The target is a DUF4878 domain-containing protein from the Bacteroidota/Chlorobiota group.

Target sequence: MKYMFLLLLLIAGCELIRIGPNSSGVIILSRETSIGSVYLFKAELDSNNSHAAVQILAKSDGTKYLARERYEMQSEMERLGRILANRTISLYRTDTLQNDSHRIILEFDYLKTYIFTTKKIDNQWYIVDIQNDKQ

Starting nanobody, numbered sequentially rather than by an antibody scheme: QVQLVESGGGLVQAGGTLKLSCAASGSTSNIIIMAWYRQAPGKQRELVASITRDGITNYADSVKGRFTISKDNAENTLYLRMNSLKPEDTAVYYCKAMSKRGVVKWNYWGQGTQVTVSS

Co-folded model of the target and the binder:
């Protein structure tokens, strides 16, 4: 057992973070912010954790999915993960839409753009729509 | 995955008629909307007409009464019949399909077909 691995685990008690692209700063992976919810979602796809990824989703009308609906979405999250996992986020932009609604535009690998619509529900941010952009 | 191939474009005199076709192939069962867009040089791509899975249509004001969108579900083919064509209708016409699975919408585009309307 390598002591360096154990040491990293002890140090990794800090909040999950990522460095944003092009000096855009530090992003906290949490549902406390709209960009944080999207980065958390990407991190769950990277980990092939479709169950956790589905928990970040909500309906576009601001209501939560039923447990059965979440279960049925896991296969689509696995499919989305096969497309997006381990791709580098090369650019992001946040557009404010309305009260507690943001559009998060991510570019992956300097090529493909996806649009995430987020909504603040019960003081946490959820993804309510995911759309690839045109080529 | 959905592939879209447009055909039927060309050169036509003002007042003429064209019928565009868009053949869809691949995983077409999840398509919820199909549409025609167009883009003239130096302009943004604009919606021309759309049709839902249930057959509900929508048209841009500039084409209402002249253009008709339709689809053939058995052949997975989208059509645009364009009557009373004007020089202002000159553009590249694009077929679009949107499929939806859960929260994810997948947009697919054809490569486009040129329509040129001479005066």
């Amino acid at each position: 057992m390598k002591y360096m691995f154990l040491l990293l685990l002890l140090i990794a008690g800090c909040e999950l973070i990522r460095i944003g692209p092009n000096s855009s700063g530090v992003i906290i992976l949490s549902r406390e912010t709209s960009i944080g919810s999207v980065y958390l979602f990407k991190a769950e796809l990277d980990s092939n954790n479709s169950h956790a990824a589905v928990q970040i989703l909500a309906k576009s009308d601001g209501t939560k999915y039923l447990a059965r609906e979440r279960y049925e979405m896991q296969s689509e999250m696995e499919r989305l993960g096969r497309i997006l996992a381990n791709r580098t986020i090369s650019l992001y932009r946040t557009d404010t839409l309305q009260n507690d609604s943001h559009r998060i535009i991510l570019e992956f690998d300097y090529l493909k753009t996806y649009i995430f619509t987020t909504k603040k529900i019960d003081n946490q941010w959820y993804i309510v729509d995911i759309q690839n952009d045109k080529q | 995955q959905v592939q879209l191939v447009e055909s039927g474009g060309g050169l036509v005199q003002a007042g003429g008629t064209l019928k565009l076709s868009c053949a869809a192939s691949g995983s077409t069962s999840n398509i919820i909307i199909m549409a025609w867009y167009r883009q003239a040089p130096g302009k943004q791509r604009e919606l021309v007409a759309s049709i839902t899975r249930d057959g509900i249509t929508n048209y841009a004001d500039s084409v209402k009464g002249r253009f008709t969108i339709s689809k053939d579900n058995a052949e997975n083919t989208l059509y645009l019949r364009m009557n009373s064509l004007k020089p202002e209708d000159t553009a590249v016409y694009y077929c679009k399909a949107m499929s939806k699975r859960g929260v994810v919408k997948w947009n697919y585009w054809g490569q486009g077909t040129q329509v040129t309307v001479s005066s």

All structures and outcomes here are computed predictions about the binding interface, not measurements.

## Design 1: positions 103 and 106

Where does mutating the binder's Val103 to Ala and Trp106 to Phe leave it relative to the incumbent, the best design so far? Far behind in predicted binding, so the starting nanobody stays.

Val103 rests against the target's Leu57 and strand residues Val128 to Ile130. Trp106 lies against target Leu80, Ile83, Tyr114 and Asn132 and hydrogen-bonds to Glu76. The mutant cannot be placed reliably, perhaps because both side chains shrink.

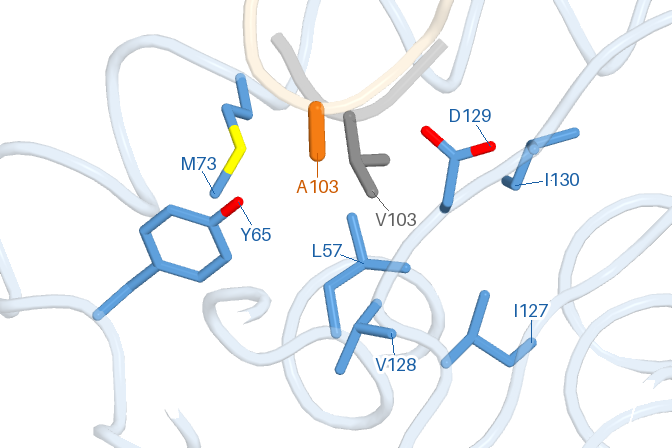
Val103 to Ala, with the old side chain gray, the new one orange and target residues, including Leu57, Val128 and Ile130, blue. Dashes in these pictures mark polar contacts in a single prediction; some don't hold up in repeat predictions, and the text doesn't count them.

## Design 2: positions 101 and 104

Is a design with Arg101 to Glu and Val104 to Asp worse at binding than the incumbent? Yes, it is predicted to be far worse, and is dropped.

Arg101 forms a salt bridge with target Glu76, and Val104 touches target Ile130. No dependable complex emerges for the mutant. Plausibly, one new carboxylate repels Glu76 while the other is costly to bury against hydrocarbon.

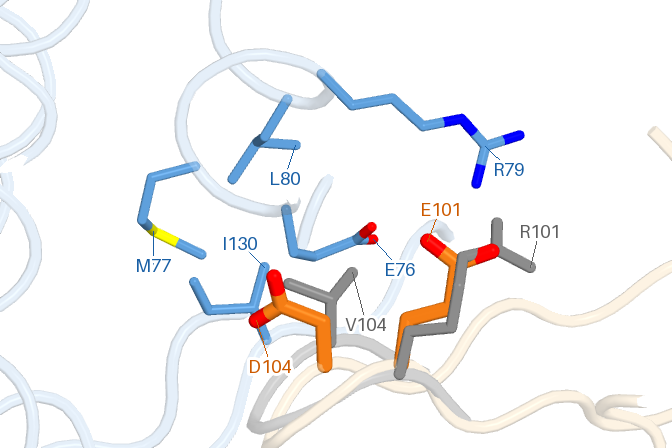
Arg101 to Glu and Val104 to Asp, laid onto the earlier pose, with target Glu76, Arg79 and Ile130.

## Design 3: positions 103 and 104

Do Val103 to Asn and Val104 to Phe make a tighter or a looser binder? Looser, by prediction, so both valines remain.

Asn103 keeps the backbone hydrogen bond to target Ile130 and adds hydrogen bonds to Tyr65 and the backbones of Ala58 and Val128. Phe104 reaches beyond Ile130 to target Leu57, Glu76, Met77 and Leu80. These gains do not explain the decline, though burying a polar amide beside Leu57 may carry a cost.

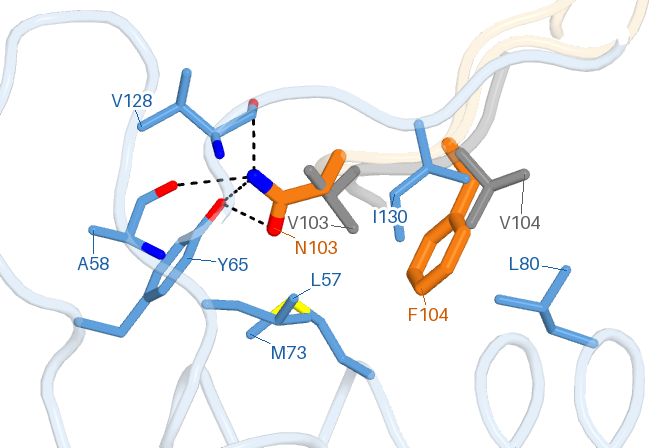
Val103 to Asn and Val104 to Phe, with target Leu57, Tyr65, Leu80 and Ile130.

## Design 4: positions 104 and 105

Would one expect weaker binding from Val104 to Leu with Lys105 to Ser? Yes, much weaker binding is expected, and the incumbent holds.

Lys105 makes a salt bridge with target Asp129, while its backbone hydrogen-bonds to Ile130 and Asn132. Serine lacks the charge, and leucine adds bulk beside Ile130. Either could be responsible, since the mutant's placement is uncertain.

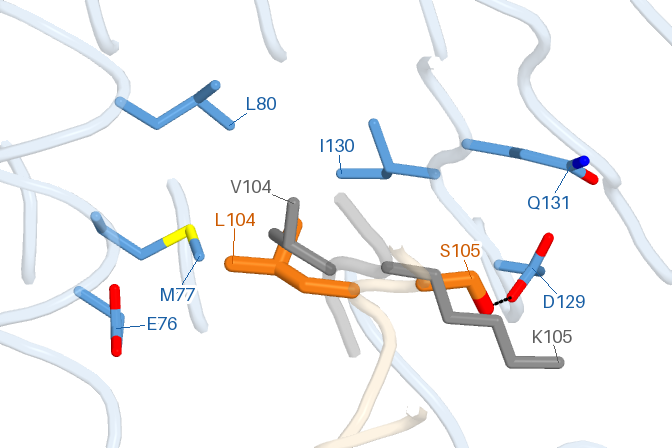
Val104 to Leu and Lys105 to Ser, with target Leu80, Asp129, Ile130 and Gln131.

## Design 5: positions 102 and 106

Is combining Gly102 to Phe with Trp106 to Phe deleterious to binding? No, it is predicted to be advantageous, and this design becomes the incumbent.

Gly102 has no lasting contact, whereas Phe102 lies against Glu72 and Met73 on a target helix. Phe106 retains target Ile83, Tyr114 and Asn132 but gives up Leu80 and the hydrogen bond to Glu76. The new packing probably outweighs those losses, although this comparison cannot separate the mutations.

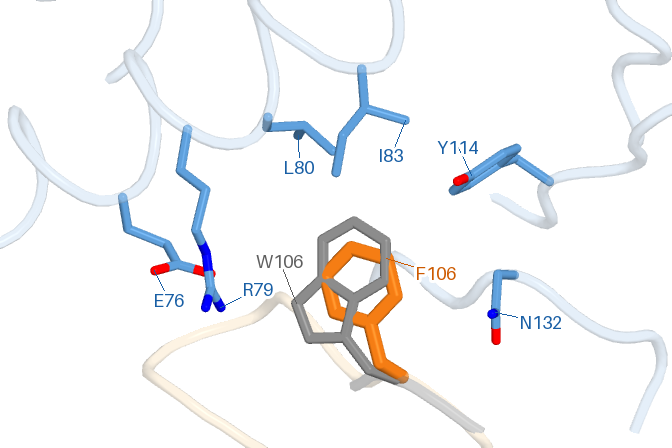
Trp106 to Phe, with target Glu76, Leu80, Ile83 and Tyr114.

## Design 6: positions 98 and 102

Where does a design with Met98 to Leu and Phe102 to Gly stand against the incumbent? Far behind in computed binding, so neither mutation is kept.

Met98 only grazes target Gln131, while Phe102 covers Glu72 and Met73. The mutant finds no convincing position on the target. Losing the ring seems the likelier cause, but Leu98 may contribute.

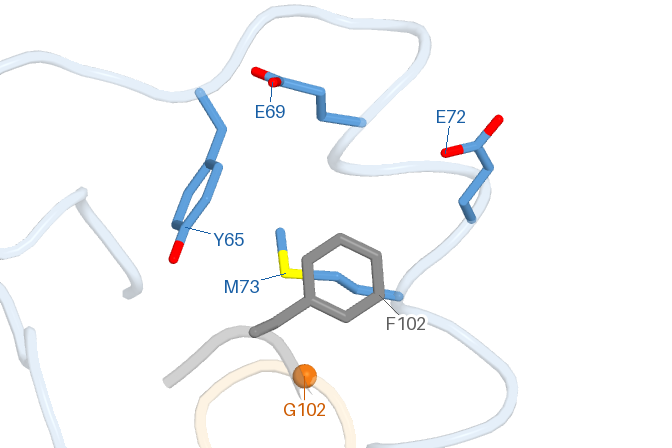
Phe102 to Gly, with target Tyr65, Glu69, Glu72 and Met73.

## Design 7: position 99

Does Ser99 to Arg make binding worse? No, it is predicted to make it far better, and Arg99 is carried forward.

Serine makes no consistent contact, but the longer arginine forms a salt bridge with target Glu76 and leans against Arg79. That pairing apparently outweighs repulsion between the arginines. Elsewhere, binder Phe106 trades target Ile83 for Ile130 and Gln131, and binder Lys105 loses its salt bridge to Asp129.

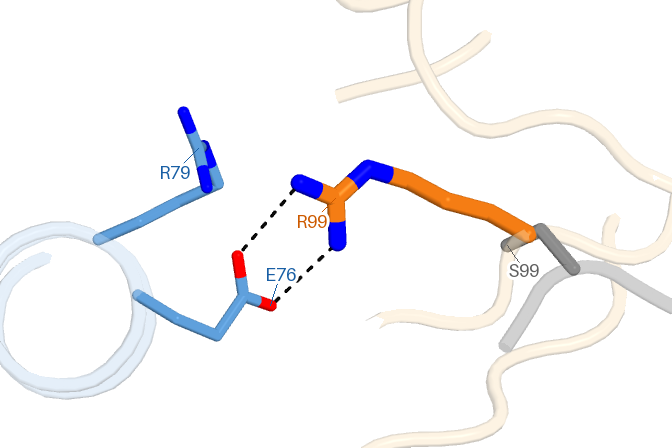
Ser99 to Arg, with target Glu76 and Arg79.

## Design 8: positions 105 and 107

Is the binder tighter or looser with Lys105 to Thr and Asn107 to Pro? It is modelled as much looser, and the incumbent stays.

The backbones of Lys105 and Asn107 hydrogen-bond to target Ile130 and Asn132, respectively. Proline restricts the backbone and lacks an amide hydrogen, so it could disrupt this pairing, while threonine may lose lysine's packing against Gln131. Without a trustworthy structure, both remain guesses.

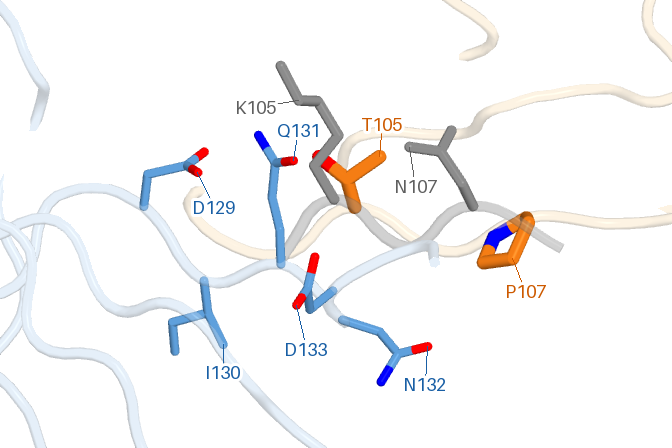
Lys105 to Thr and Asn107 to Pro, with target Asp129 through Asp133.

## Design 9: positions 102 and 106

Should one anticipate poorer binding from Phe102 to Trp with Phe106 to Tyr? Yes, poorer binding is predicted, and both phenylalanines stay.

Trp102 extends its packing to target Tyr65 and Glu69. Tyr106, however, leaves target Leu80, Tyr114 and Ile130 to Asn132, and hydrogen-bonds to Glu76. The binder shifts, and its Arg101 takes over the Glu76 salt bridge from Arg99. The hydroxyl may draw the ring away from its largely nonpolar seat.

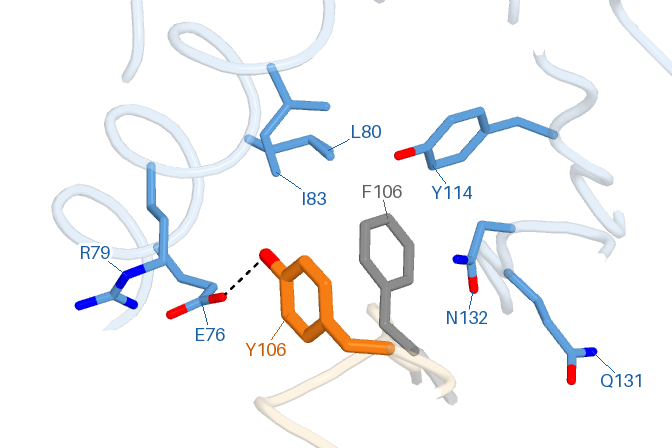
Phe106 to Tyr, with target Glu76, Leu80, Tyr114 and Asn132.

## Design 10: position 102

Is Phe102 to Gly, on its own, harmful to binding? Yes, the computed harm is large, so Phe102 is retained.

Packing against target Glu72 and Met73 disappears, and glycine merely brushes Glu76. The binder moves, and although its Val103 and Val104 gain hydrophobic contacts, its Arg99 loses Glu76 and Arg79. This isolates the value of Phe102, which seems to steady the loop as well as cover the helix.

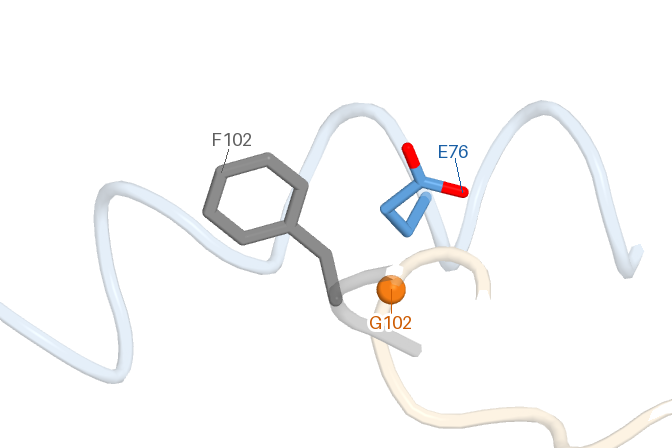
Phe102 to Gly near target Glu76, with the old binder laid onto the new pose.

## Design 11: positions 101 and 102

Where do Arg101 to Tyr and Phe102 to Met place the binder? Behind the incumbent in predicted binding, so both are discarded.

Tyr101 touches target Glu76, as arginine does, and adds Met73 and a hydrogen bond to the Glu72 backbone. Met102 keeps target Met73 but swaps Glu72 for Tyr65, and binder Lys105 regains its salt bridge. The contacts offer no clear explanation, though flexible methionine may brace the loop less well than a ring.

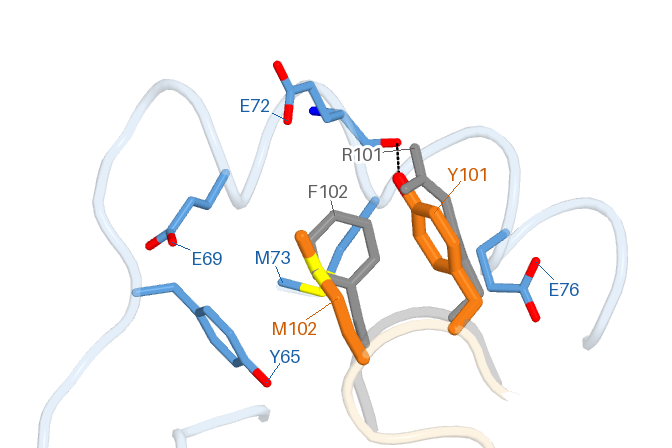
Arg101 to Tyr and Phe102 to Met, with target Tyr65, Glu72, Met73 and Glu76.

## Design 12: positions 34 and 107

Is a design with Met34 to Val and Asn107 to Lys a worse binder? No, it is predicted to be better, and it becomes the incumbent.

Lys107 preserves the backbone hydrogen bond to target Asn132 and adds packing against Lys134, which binder Trp109 now touches too. Binder Lys96 hydrogen-bonds to the backbone of target Gln135, and binder Lys105 again pairs with Asp129. These additions may explain the gain. Neither residue at position 34 steadily contacts the target, but an indirect effect is possible.

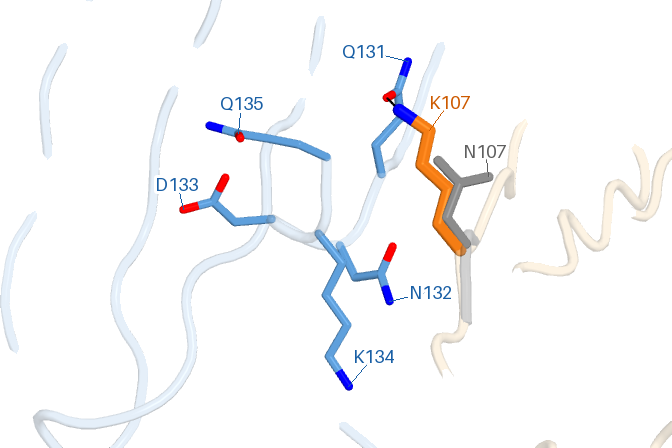
Asn107 to Lys, with target Gln131 through Gln135.

## Design 13: positions 103 and 106

Do Val103 to Tyr and Phe106 to Ala tighten or loosen binding? They are predicted to loosen it greatly, and neither is adopted.

Val103 nestles among target Leu57, Tyr65, Val128 and Ile130, where tyrosine may be too large. Alanine probably cannot span target Leu80, Tyr114 and Ile130 as Phe106 does. The mutant yields no credible bound arrangement for checking either idea.

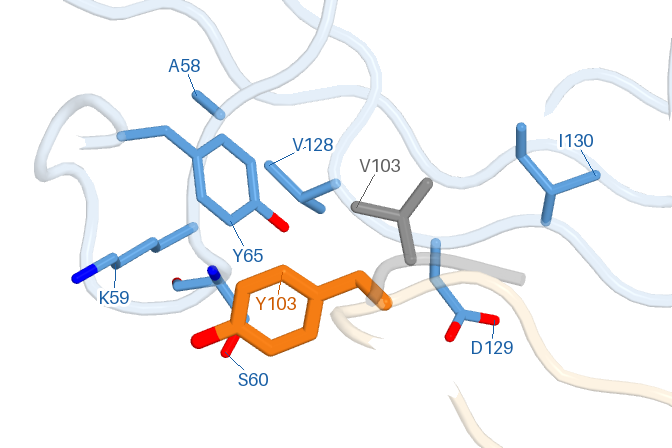
Val103 to Tyr, with target Tyr65, Val128 and Ile130.

## Design 14: position 106

Would one expect Phe106 to Tyr alone to weaken binding? Yes, far weaker binding is expected, and the incumbent stands.

The ring keeps target Tyr114 and picks up Ile83, but loses Leu80, Ile130, Gln131 and Asn132. Binder Val104 gains contact with Ile130, while binder Lys96 loses its bond to Gln135. Only a hydroxyl is added, which suggests that this seat has little tolerance for a polar tip on the ring.

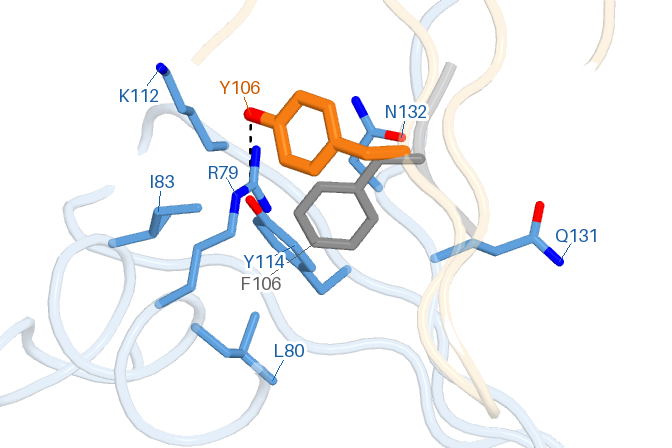
Phe106 to Tyr, with target Leu80, Ile83, Tyr114 and Asn132.

## Design 15: positions 101 and 106

Is Arg101 to Lys with Phe106 to Pro deleterious to binding? Yes, severely so in the prediction, and both are dropped.

Arg101 rests on target Glu76, and lysine at least conserves its charge. Proline removes the aromatic ring from target Leu80, Tyr114 and Ile130 and may distort the backbone pairing on either side. It is the likelier cause, though the modelled complex is too uncertain to tell.

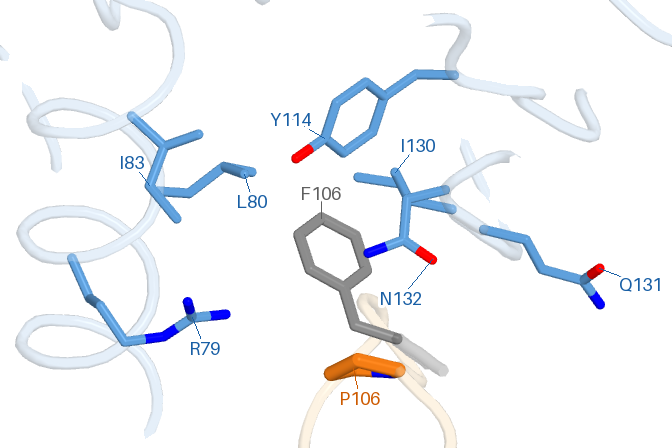
Phe106 to Pro, with target Leu80, Tyr114 and Ile130.

## What the predictions favor

The best design overall is design 12, which carries Met34 to Val, Ser99 to Arg, Gly102 to Phe, Trp106 to Phe and Asn107 to Lys. It is predicted to bind far better than the starting nanobody, with a confidently modelled interface.

Final sequence: QVQLVESGGGLVQAGGTLKLSCAASGSTSNIIIVAWYRQAPGKQRELVASITRDGITNYADSVKGRFTISKDNAENTLYLRMNSLKPEDTAVYYCKAMRKRFVVKFKYWGQGTQVTVSS

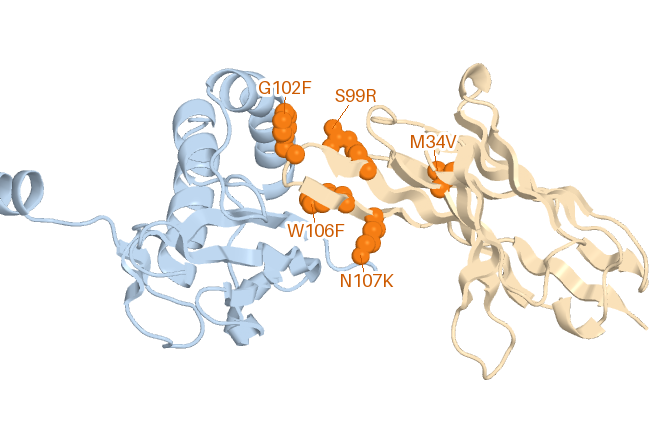
The final complex, with the target pale blue, the binder pale orange and side chains that differ from the start as orange spheres.

The predictions favor a CDR3 loop whose backbone, at positions 103, 105 and 107, pairs with the target strand at Ile130 and Asn132. Facing the helix, the best-supported choices are arginine at 99, reaching target Glu76, and phenylalanine at 102, covering Glu72 and Met73. Phenylalanine at 106 suits the patch around target Leu80, Tyr114 and Ile130.

On weaker evidence from paired mutations, they favor compact, nonpolar valines at 103 and 104, arginine at 101, lysine at 105 opposite target Asp129, and lysine at 107 alongside target Lys134.

They argue most clearly against glycine at 102 and tyrosine at 106. Designs with acidic residues near target Glu76, proline in the strand-pairing segment, or a smaller, bulkier or polar residue at 103 also fare poorly, though each carries a second mutation that may share the blame.